Mutations in a nanobody modelled against muconolactone Delta-isomerase

A tryptophan in a loop of muconolactone Delta-isomerase, from Actinomycetes, marks the site examined here. Nearby are arginines and a group of hydrophobic side chains. All structures and outcomes are computational predictions, untested by experiment.

Target sequence: MTSHFIVQIELAAPDDLSAETLVSLRAQETVRARELAEAGALIRLWRIPTRWANIGLWAADDEAALRSTLDSLPLRSLMTITISPVVRHPSDPDGDCNQRTDQR

Starting nanobody (VHH): QVQLQESGGGLVQAGGSLRLSCAASGSSFKTDDMGWYRQAPGKEREQVAGIYRYGDLYYADSVKGRFTISRDNDTVYLQMNSLKPEDTAVYYCAADEDAGYFGGGPFAYWGQGTQVTVSS

The two are predicted to dock like this:
């Protein structure tokens, strides 16, 4: 059974992290994030302007599986993560359009 | 690697206008996010404008209606109108290459900065 989660990630590099190391970790992160998107684990991702931060819509079997996936991210040690489980709301415009009996 | 070069800074009287340019070279990144930051003496660096891959724009509240960010391929511009002494700062161009994934930072690449001084 697949569950869905809103994940907010805030990143901060420690003062002593070298630019070379950060460039390398960012390159690894890009590859890993692409793999997760192709596998359907990462569904949507929004940048938060002004901050090194994002909000994403994720899929996993449960929160423990999600945390294991997030722990595999190359930049995990720089992240502060907030996870909120979600389900479709009856007032979701897409859900309402897709599930109303008068429009099928 | 991406190389960023700012130009267009200078001294201007309050109420005046300046147009900053930032040319990007190296890897192709017309799909990348770009932005402008500023840092006044004794203050933290702040983002004043951003232009993102799908056309979304960001402006800090302090510059809305006065500053306009725009982009032509690998060049990003900041049109600054109705300048105030409080806009005095070093302005930095910033960019990400392939920045659609988390962990790209606010921006990975930075220019050396161009001074903007607004006299009263």
């Amino acid at each position: 059974m697949t569950s869905h989660f809103i994940v907010q990630i805030e990143l901060a590099a420690p003062d002593d992290l070298s630019a070379e190391t950060l460039v390398s970790l960012r390159a690894q992160e890009t590859v890993r994030a692409r793999e997760l998107a192709e596998a359907g684990a990462l569904i949507r991702l929004w940048r938060i302007p002004t901050r090194w931060a994002n909000i994403g819509l994720w899929a996993a079997d449960d929160e423990a599986a999600l945390r294991s996936t997030l722990d595999s991210l190359p930049l995990r040690s720089l992240m502060t993560i907030t996870i909120s489980p979600v389900v479709r709301h009856p007032s979701d415009p897409d859900g309402d359009c897709n599930q109303r009996t008068d429009q099928r | 690697q991406v190389q960023l070069q700012e130009s267009g800074g200078g001294l201007v009287q309050a109420g005046g206008s300046l147009r900053l340019s930032c040319a990007a070279s190296g890897s192709s990144f017309k799909t990348d996010d770009m932005g402008w930051y500023r840092q006044a003496p004794g203050k933290e660096r702040e983002q004043v404008a951003g232009i993102y891959r799908y056309g979304d724009l960001y402006y800090a509240d302090s510059v809305k209606g006065r500053f306009t960010i725009s982009r032509d391929n690998d060049t990003v511009y900041l049109q600054m109108n109705s300048l105030k002494p409080e806009d005095t700062a070093v302005y930095y161009c910033a960019a990400d290459e392939d920045a659609g994934y988390f962990g790209g930072g606010p921006f990975a690449y930075w220019g050396q900065g161009t001074q903007v001084t607004v006299s009263s």

Numbering is sequential along each chain and follows no antibody scheme. Initially, binder D33 (CDR1) and D96 (CDR3) form salt bridges with target R47, and binder Y52 (CDR2) lies against it. Binder Y58 and framework Q47 meet the target loop around T50, while CDR3 reaches from target W52 to the helix bearing R26. Every mutation is in the binder, and each candidate is made from, and compared with, the best design so far.

1. Y52W in CDR2, with Y101R, G104W and G105M in CDR3, gives a poorer predicted binder. The original tyrosines rest on target R47 and on A33 and R34, respectively, and both glycines graze target R26 and W52. The candidate has no reliable pose, so its contacts are unknown. Crowding at the glycine positions and repulsion between the new arginine and target R34 are both plausible.

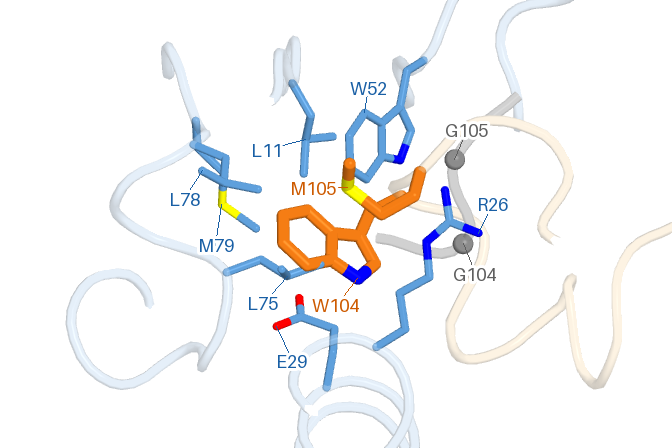
G104W and G105M near target R26, E29 and W52, with the variant laid onto the earlier pose; in close-ups, old side chains are gray, new ones orange and target residues blue. Throughout, dashed lines are the polar contacts of just the one model drawn; the description keeps to bonds found in a majority of the models.

2. G100N in CDR3 leaves predicted affinity about the same. The glycine has no steady partner, whereas the asparagine leans on target R26. However, binder G103 loses its backbone hydrogen bond to that arginine, which may cancel the gain. The mutation is not kept.

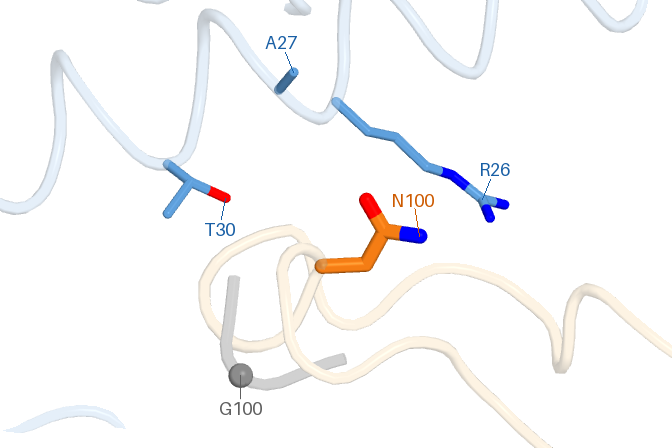
G100N near target R26, A27 and T30, with the old binder laid onto the new pose.

3. D98F and P106N, both in CDR3, are together predicted to be harmless, without a clear benefit. Position 98 gives up a salt bridge with target R34, instead lying against R26 and hydrogen-bonding to it through the backbone. Binder N106 keeps the proline's contact with target W52 and adds its own backbone bond to R26. The exchange appears even, and neither mutation is retained.

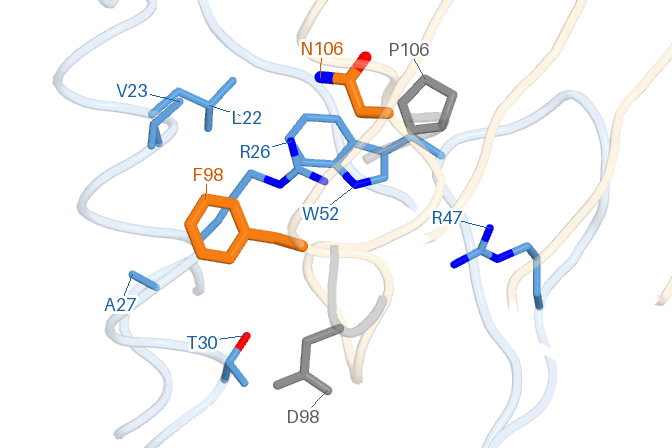
D98F and P106N with target V23, R26, A27 and W52.

4. With Y52Q, Y58L and Y101Q, predicted affinity is lower. These tyrosines cover target R47, the P49 and T50 loop, and helical A33 and R34, respectively. Smaller, nonaromatic side chains may cover those surfaces less well, but no dependable pose emerges and the loss cannot be assigned to one position.

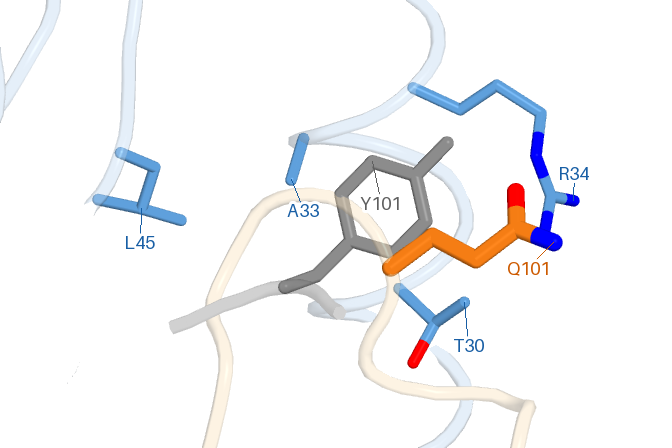
Y101Q near target T30, A33, R34 and L45, with the variant laid onto the earlier pose.

5. L57I in CDR2, combined with D98F and P106N, ranks about level with the starting design, which remains the best design so far. Neither leucine nor isoleucine at 57 touches the target steadily. Binder F98 again trades the salt bridge with target R34 for a backbone bond to R26, N106 stays on target W52, and binder F102 newly reaches target I9 and M79. The resemblance to candidate 3 suggests that L57I matters little.

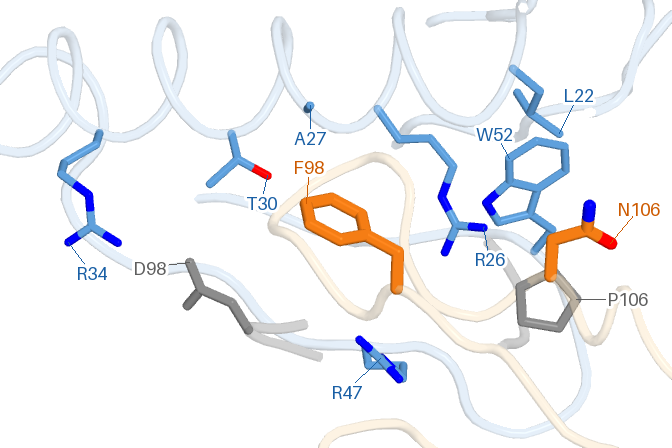
D98F and P106N with target R26, R34 and W52.

6. D33G and Y52I are predicted to destabilize the complex. Both original residues engage target R47, the aspartate through its charge and the tyrosine through packing. Glycine cannot form a salt bridge and isoleucine offers no flat ring, so a weaker hold on R47 is a reasonable inference, although the candidate cannot be placed with confidence.

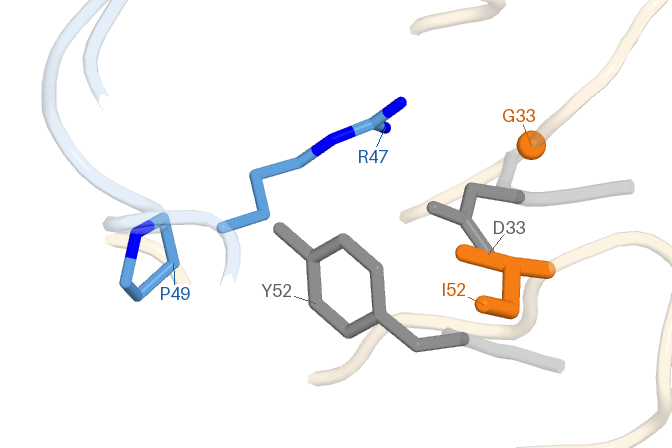
D33G and Y52I beside target R47 and P49.

7. The pair Y101R and F102Y ranks worse. Binder F102 occupies a largely hydrophobic pocket formed by target E29, A33, L42, L45, W58 and L73. Tyrosine would bring a hydroxyl into it, while arginine at 101 would put a positive charge near target R34. Either could be costly, and the pose is too uncertain to distinguish them.

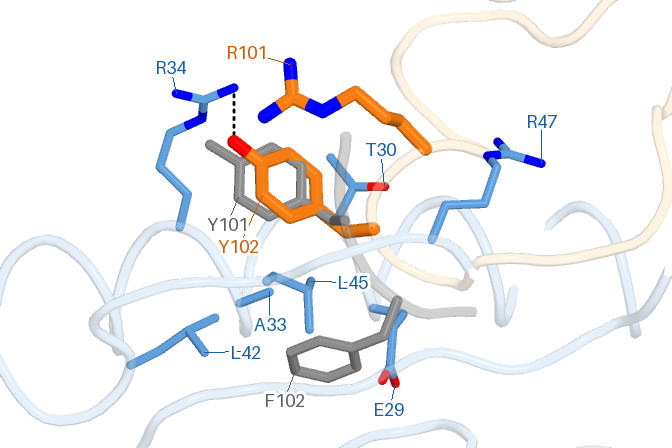
Y101R and F102Y among target E29, A33, R34, L42 and L45.

8. F102N with G105V makes little difference to predicted affinity and is not adopted. The asparagine gives up the phenylalanine's hydrophobic contacts but hydrogen-bonds to target E29 and N54. The valine settles against target T50 and R51 and forms a backbone-to-backbone bond with W52, while binder G103 loses its bond to target R26. The new contacts may offset those lost, so a ring at 102 seems dispensable in this combination.

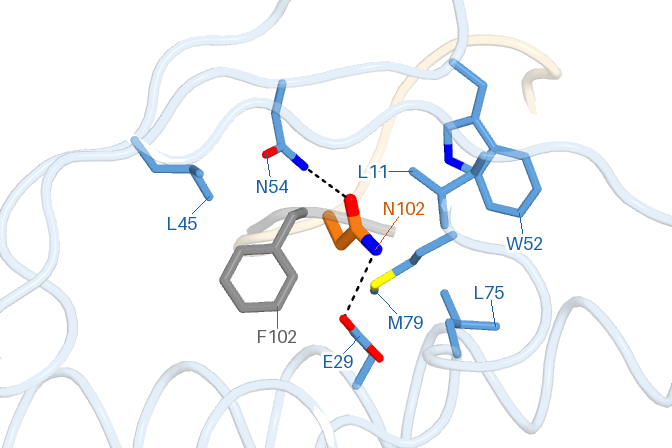
F102N with target E29, L45, W52 and N54.

9. F102L, G103S and G104A together yield a better predicted binder, which becomes the best design so far. Leucine retains most of the pocket contacts, reaches target I9 in place of L42, and adds a backbone hydrogen bond to N54. Binder S103 keeps the backbone bond to target R26, packs against it and gains another to W52. Binder A104 makes only glancing contact. The loop appears to combine hydrophobic packing with better polar anchoring, though no single mutation can be credited.

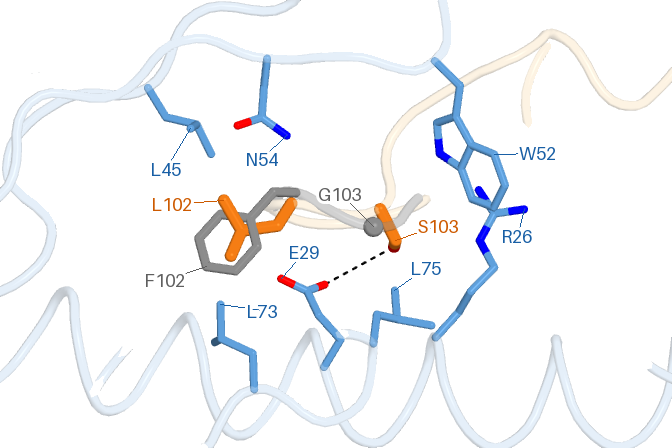
F102L and G103S with target R26, E29, L45, W52, N54 and L73.

10. Y101I and L102Y make predicted affinity much lower. Before the change, binder Y101 lies across target T30, A33, R34 and L45, and L102 sits in the pocket. No credible pose remains. As in candidate 7, tyrosine may be too large or polar for the pocket, but position 101 also changes in both cases.

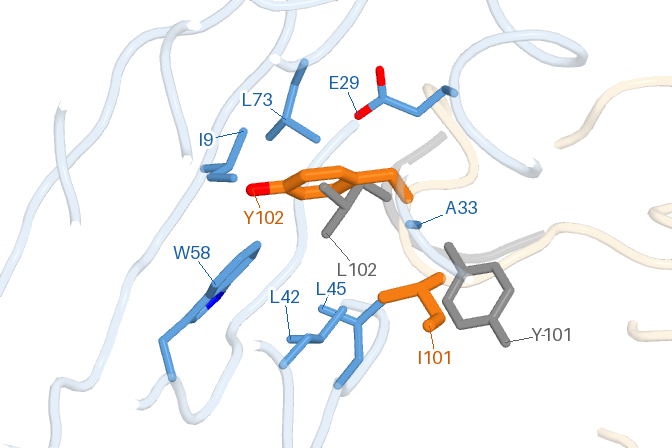
Y101I and L102Y among target A33, L45, W58 and L73.

11. The combination Y52T, Y101F and L102I is predicted to be harmful. It removes the ring against target R47, takes the hydroxyl off the residue beside target R34, and moves the branch point of the pocket side chain nearer the backbone. The last two changes are conservative, yet could alter a close fit. Without a trustworthy pose, the cause is unresolved.

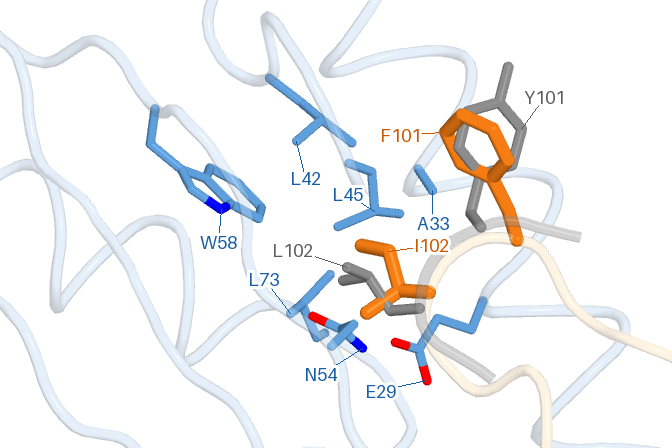
Y101F and L102I near target A33, L45, N54 and W58.

12. P106N alone is predicted to stabilize the complex and is carried forward. Asparagine rests on target W52 as proline does, and binder S103 gains a further hydrogen bond to target R26. Binder D96 loses its salt bridge with target R47, and G105 its backbone bond to W52, so the contacts do not fully explain the improvement. Removing proline's constraint may let this version of CDR3 settle better; the earlier tests, with D98F and the original loop, show no gain.

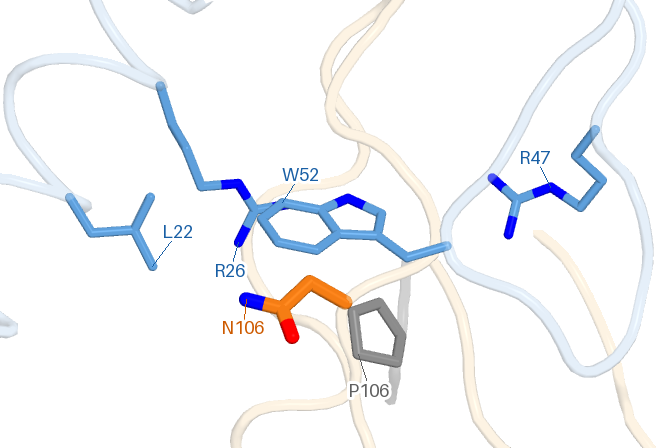
P106N with target L22, R26, R47 and W52.

13. D33N with G105S ranks worse. Neutral N33 only brushes target R47, losing the salt bridge, although binder D98 now forms one there. Serine at 105 goes beyond glycine's light contacts, hydrogen-bonding to target R26, bonding through the backbone to R47 and packing against W52. Meanwhile binder Y101 loses target T30, and L102 loses I9 and M79. The new polar contacts apparently fail to repay the lost charge at 33 and the reduced packing.

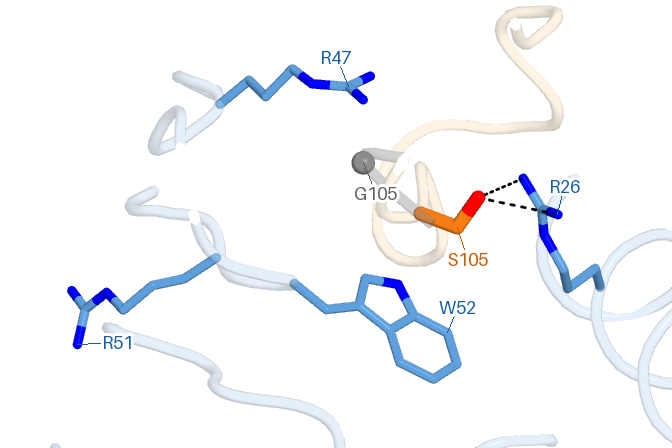
G105S with target R26, R47, R51 and W52.

14. Predicted affinity is higher with D98F, G100L, Y101G and A108L, all in CDR3, and the set is kept. Binder F98 replaces a backbone bond to target R26 with packing along V23, R26 and A27, a helical surface that suits a broad nonpolar ring. Binder L100 gains a backbone bond to target T30. Glycine at 101 surrenders the tyrosine's packing, and L108 just reaches target L22, V23 and R26. Contact thus shifts along the helix, and Y101 is not required in this setting.

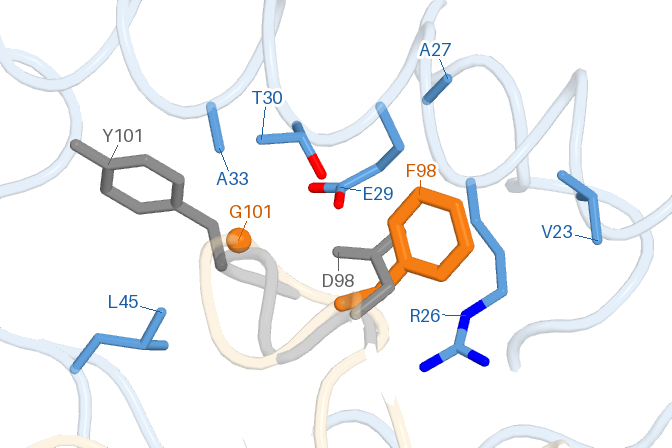
D98F and Y101G along target V23, R26, A27, T30 and A33.

15. E97P and A99S in CDR3 are jointly predicted to be helpful, giving a new best design so far. Position 97 has no steady target contact before or after, position 99 only skims target R47, and binder L102 loses its contact with target I9. The contacts do not account for the gain. Proline may help hold the loop in a suitable shape.

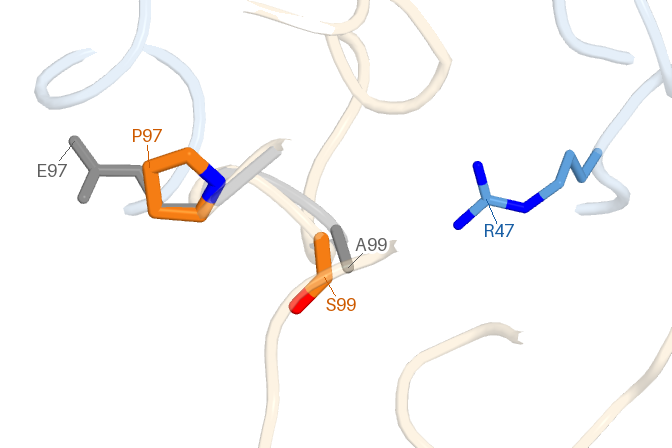
E97P and A99S near target R47.

16. F98L, L102F, G105W and N106L produce a far poorer predicted binder with no reliable pose. They remove the ring from the target helix, enlarge the pocket residue and replace the asparagine that lies on target W52 and bonds through the backbone to R26. Tryptophan at 105 may also crowd target R47, R51 and W52. Phenylalanine at 102 fits the starting design, so any cost it has here would depend on its surroundings.

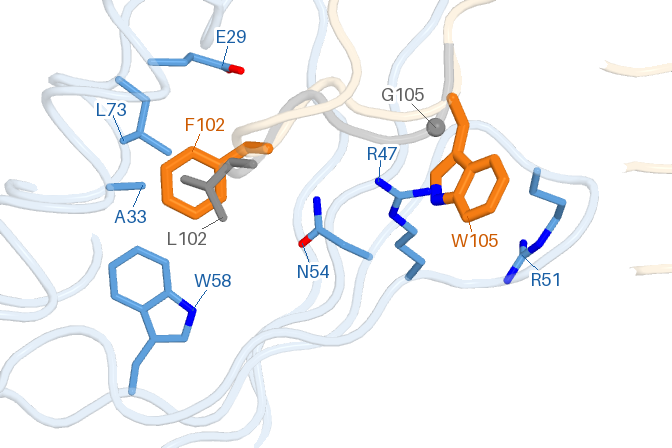
L102F and G105W near target R47, R51, W52, W58 and L73.

17. D33S, Y58R, S103V and G105Y are predicted to destabilize the complex greatly. The set removes the charge paired with target R47, the ring on P49 and T50, and the serine hydroxyl available to R26. It also adds bulk at 105, where glycine lightly touches the target. Any of these could contribute, as the model finds no convincing placement.

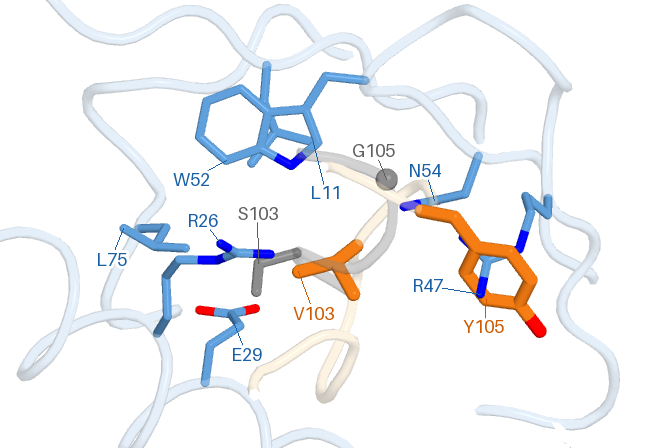
S103V and G105Y near target R26, R47 and W52, with the variant laid onto the earlier pose.

18. F98W, S99Q, S103Q and G105E rank far worse. Each enlarges a CDR3 side chain, at 98 against the target helix, at 99 near target R47, and at 103 and 105 beside target R26 and W52. Glutamate might be expected to suit the nearby arginines, but lack of room may outweigh charge. The pose is again uncertain, leaving this explanation tentative.

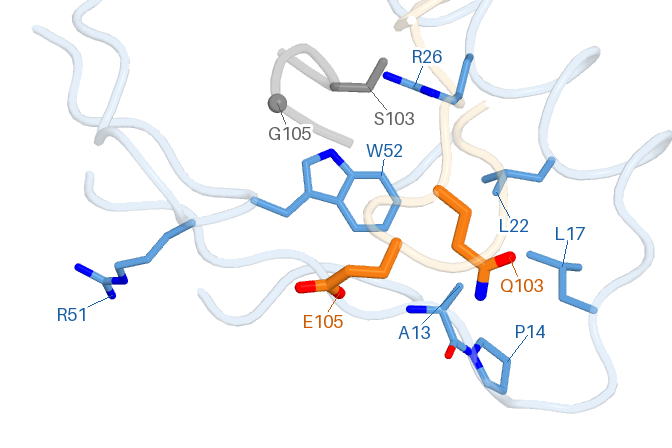
S103Q and G105E near target L22, R26, R51 and W52, with the variant laid onto the earlier pose.

The best design overall is candidate 15, which ranks far better than the start and has a confidently predicted interface. It carries E97P, D98F, A99S, G100L, Y101G, F102L, G103S, G104A, P106N and A108L, all in CDR3.

Final sequence: QVQLQESGGGLVQAGGSLRLSCAASGSSFKTDDMGWYRQAPGKEREQVAGIYRYGDLYYADSVKGRFTISRDNDTVYLQMNSLKPEDTAVYYCAADPFSLGLSAGNFLYWGQGTQVTVSS

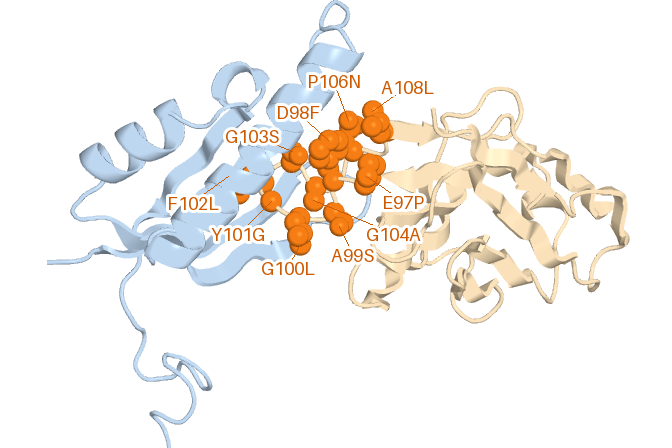
The whole final complex, with the target pale blue, the binder pale orange and side chains that differ from the start as orange spheres.

The predictions favor a binder that engages both R26 and R47 of the target while filling the hydrophobic pocket. At target R47, they favor an acidic residue at binder position 33 and tyrosine at 52, with Y58 covering target P49 and T50. At target R26, they favor a flat nonpolar ring at 98, a small hydroxyl side chain at 103 and asparagine at 106; binder D96 also pairs with R26 in the final model. Leucine at 102 suits the pocket of target L45, W58 and L73. Backbone hydrogen bonds from binder positions 100, 102, 103 and 106 anchor CDR3 to target T30, N54, W52 and R26, so loop shape probably matters alongside side-chain chemistry.

The predictions disfavor removing the charge at 33, replacing Y52 or Y58, placing tyrosine at 102, enlarging S103, or putting long or aromatic side chains at 105, where glycine is retained and valine is tolerated in one combination. These cautions all come from grouped mutations, so they are less certain for any one position.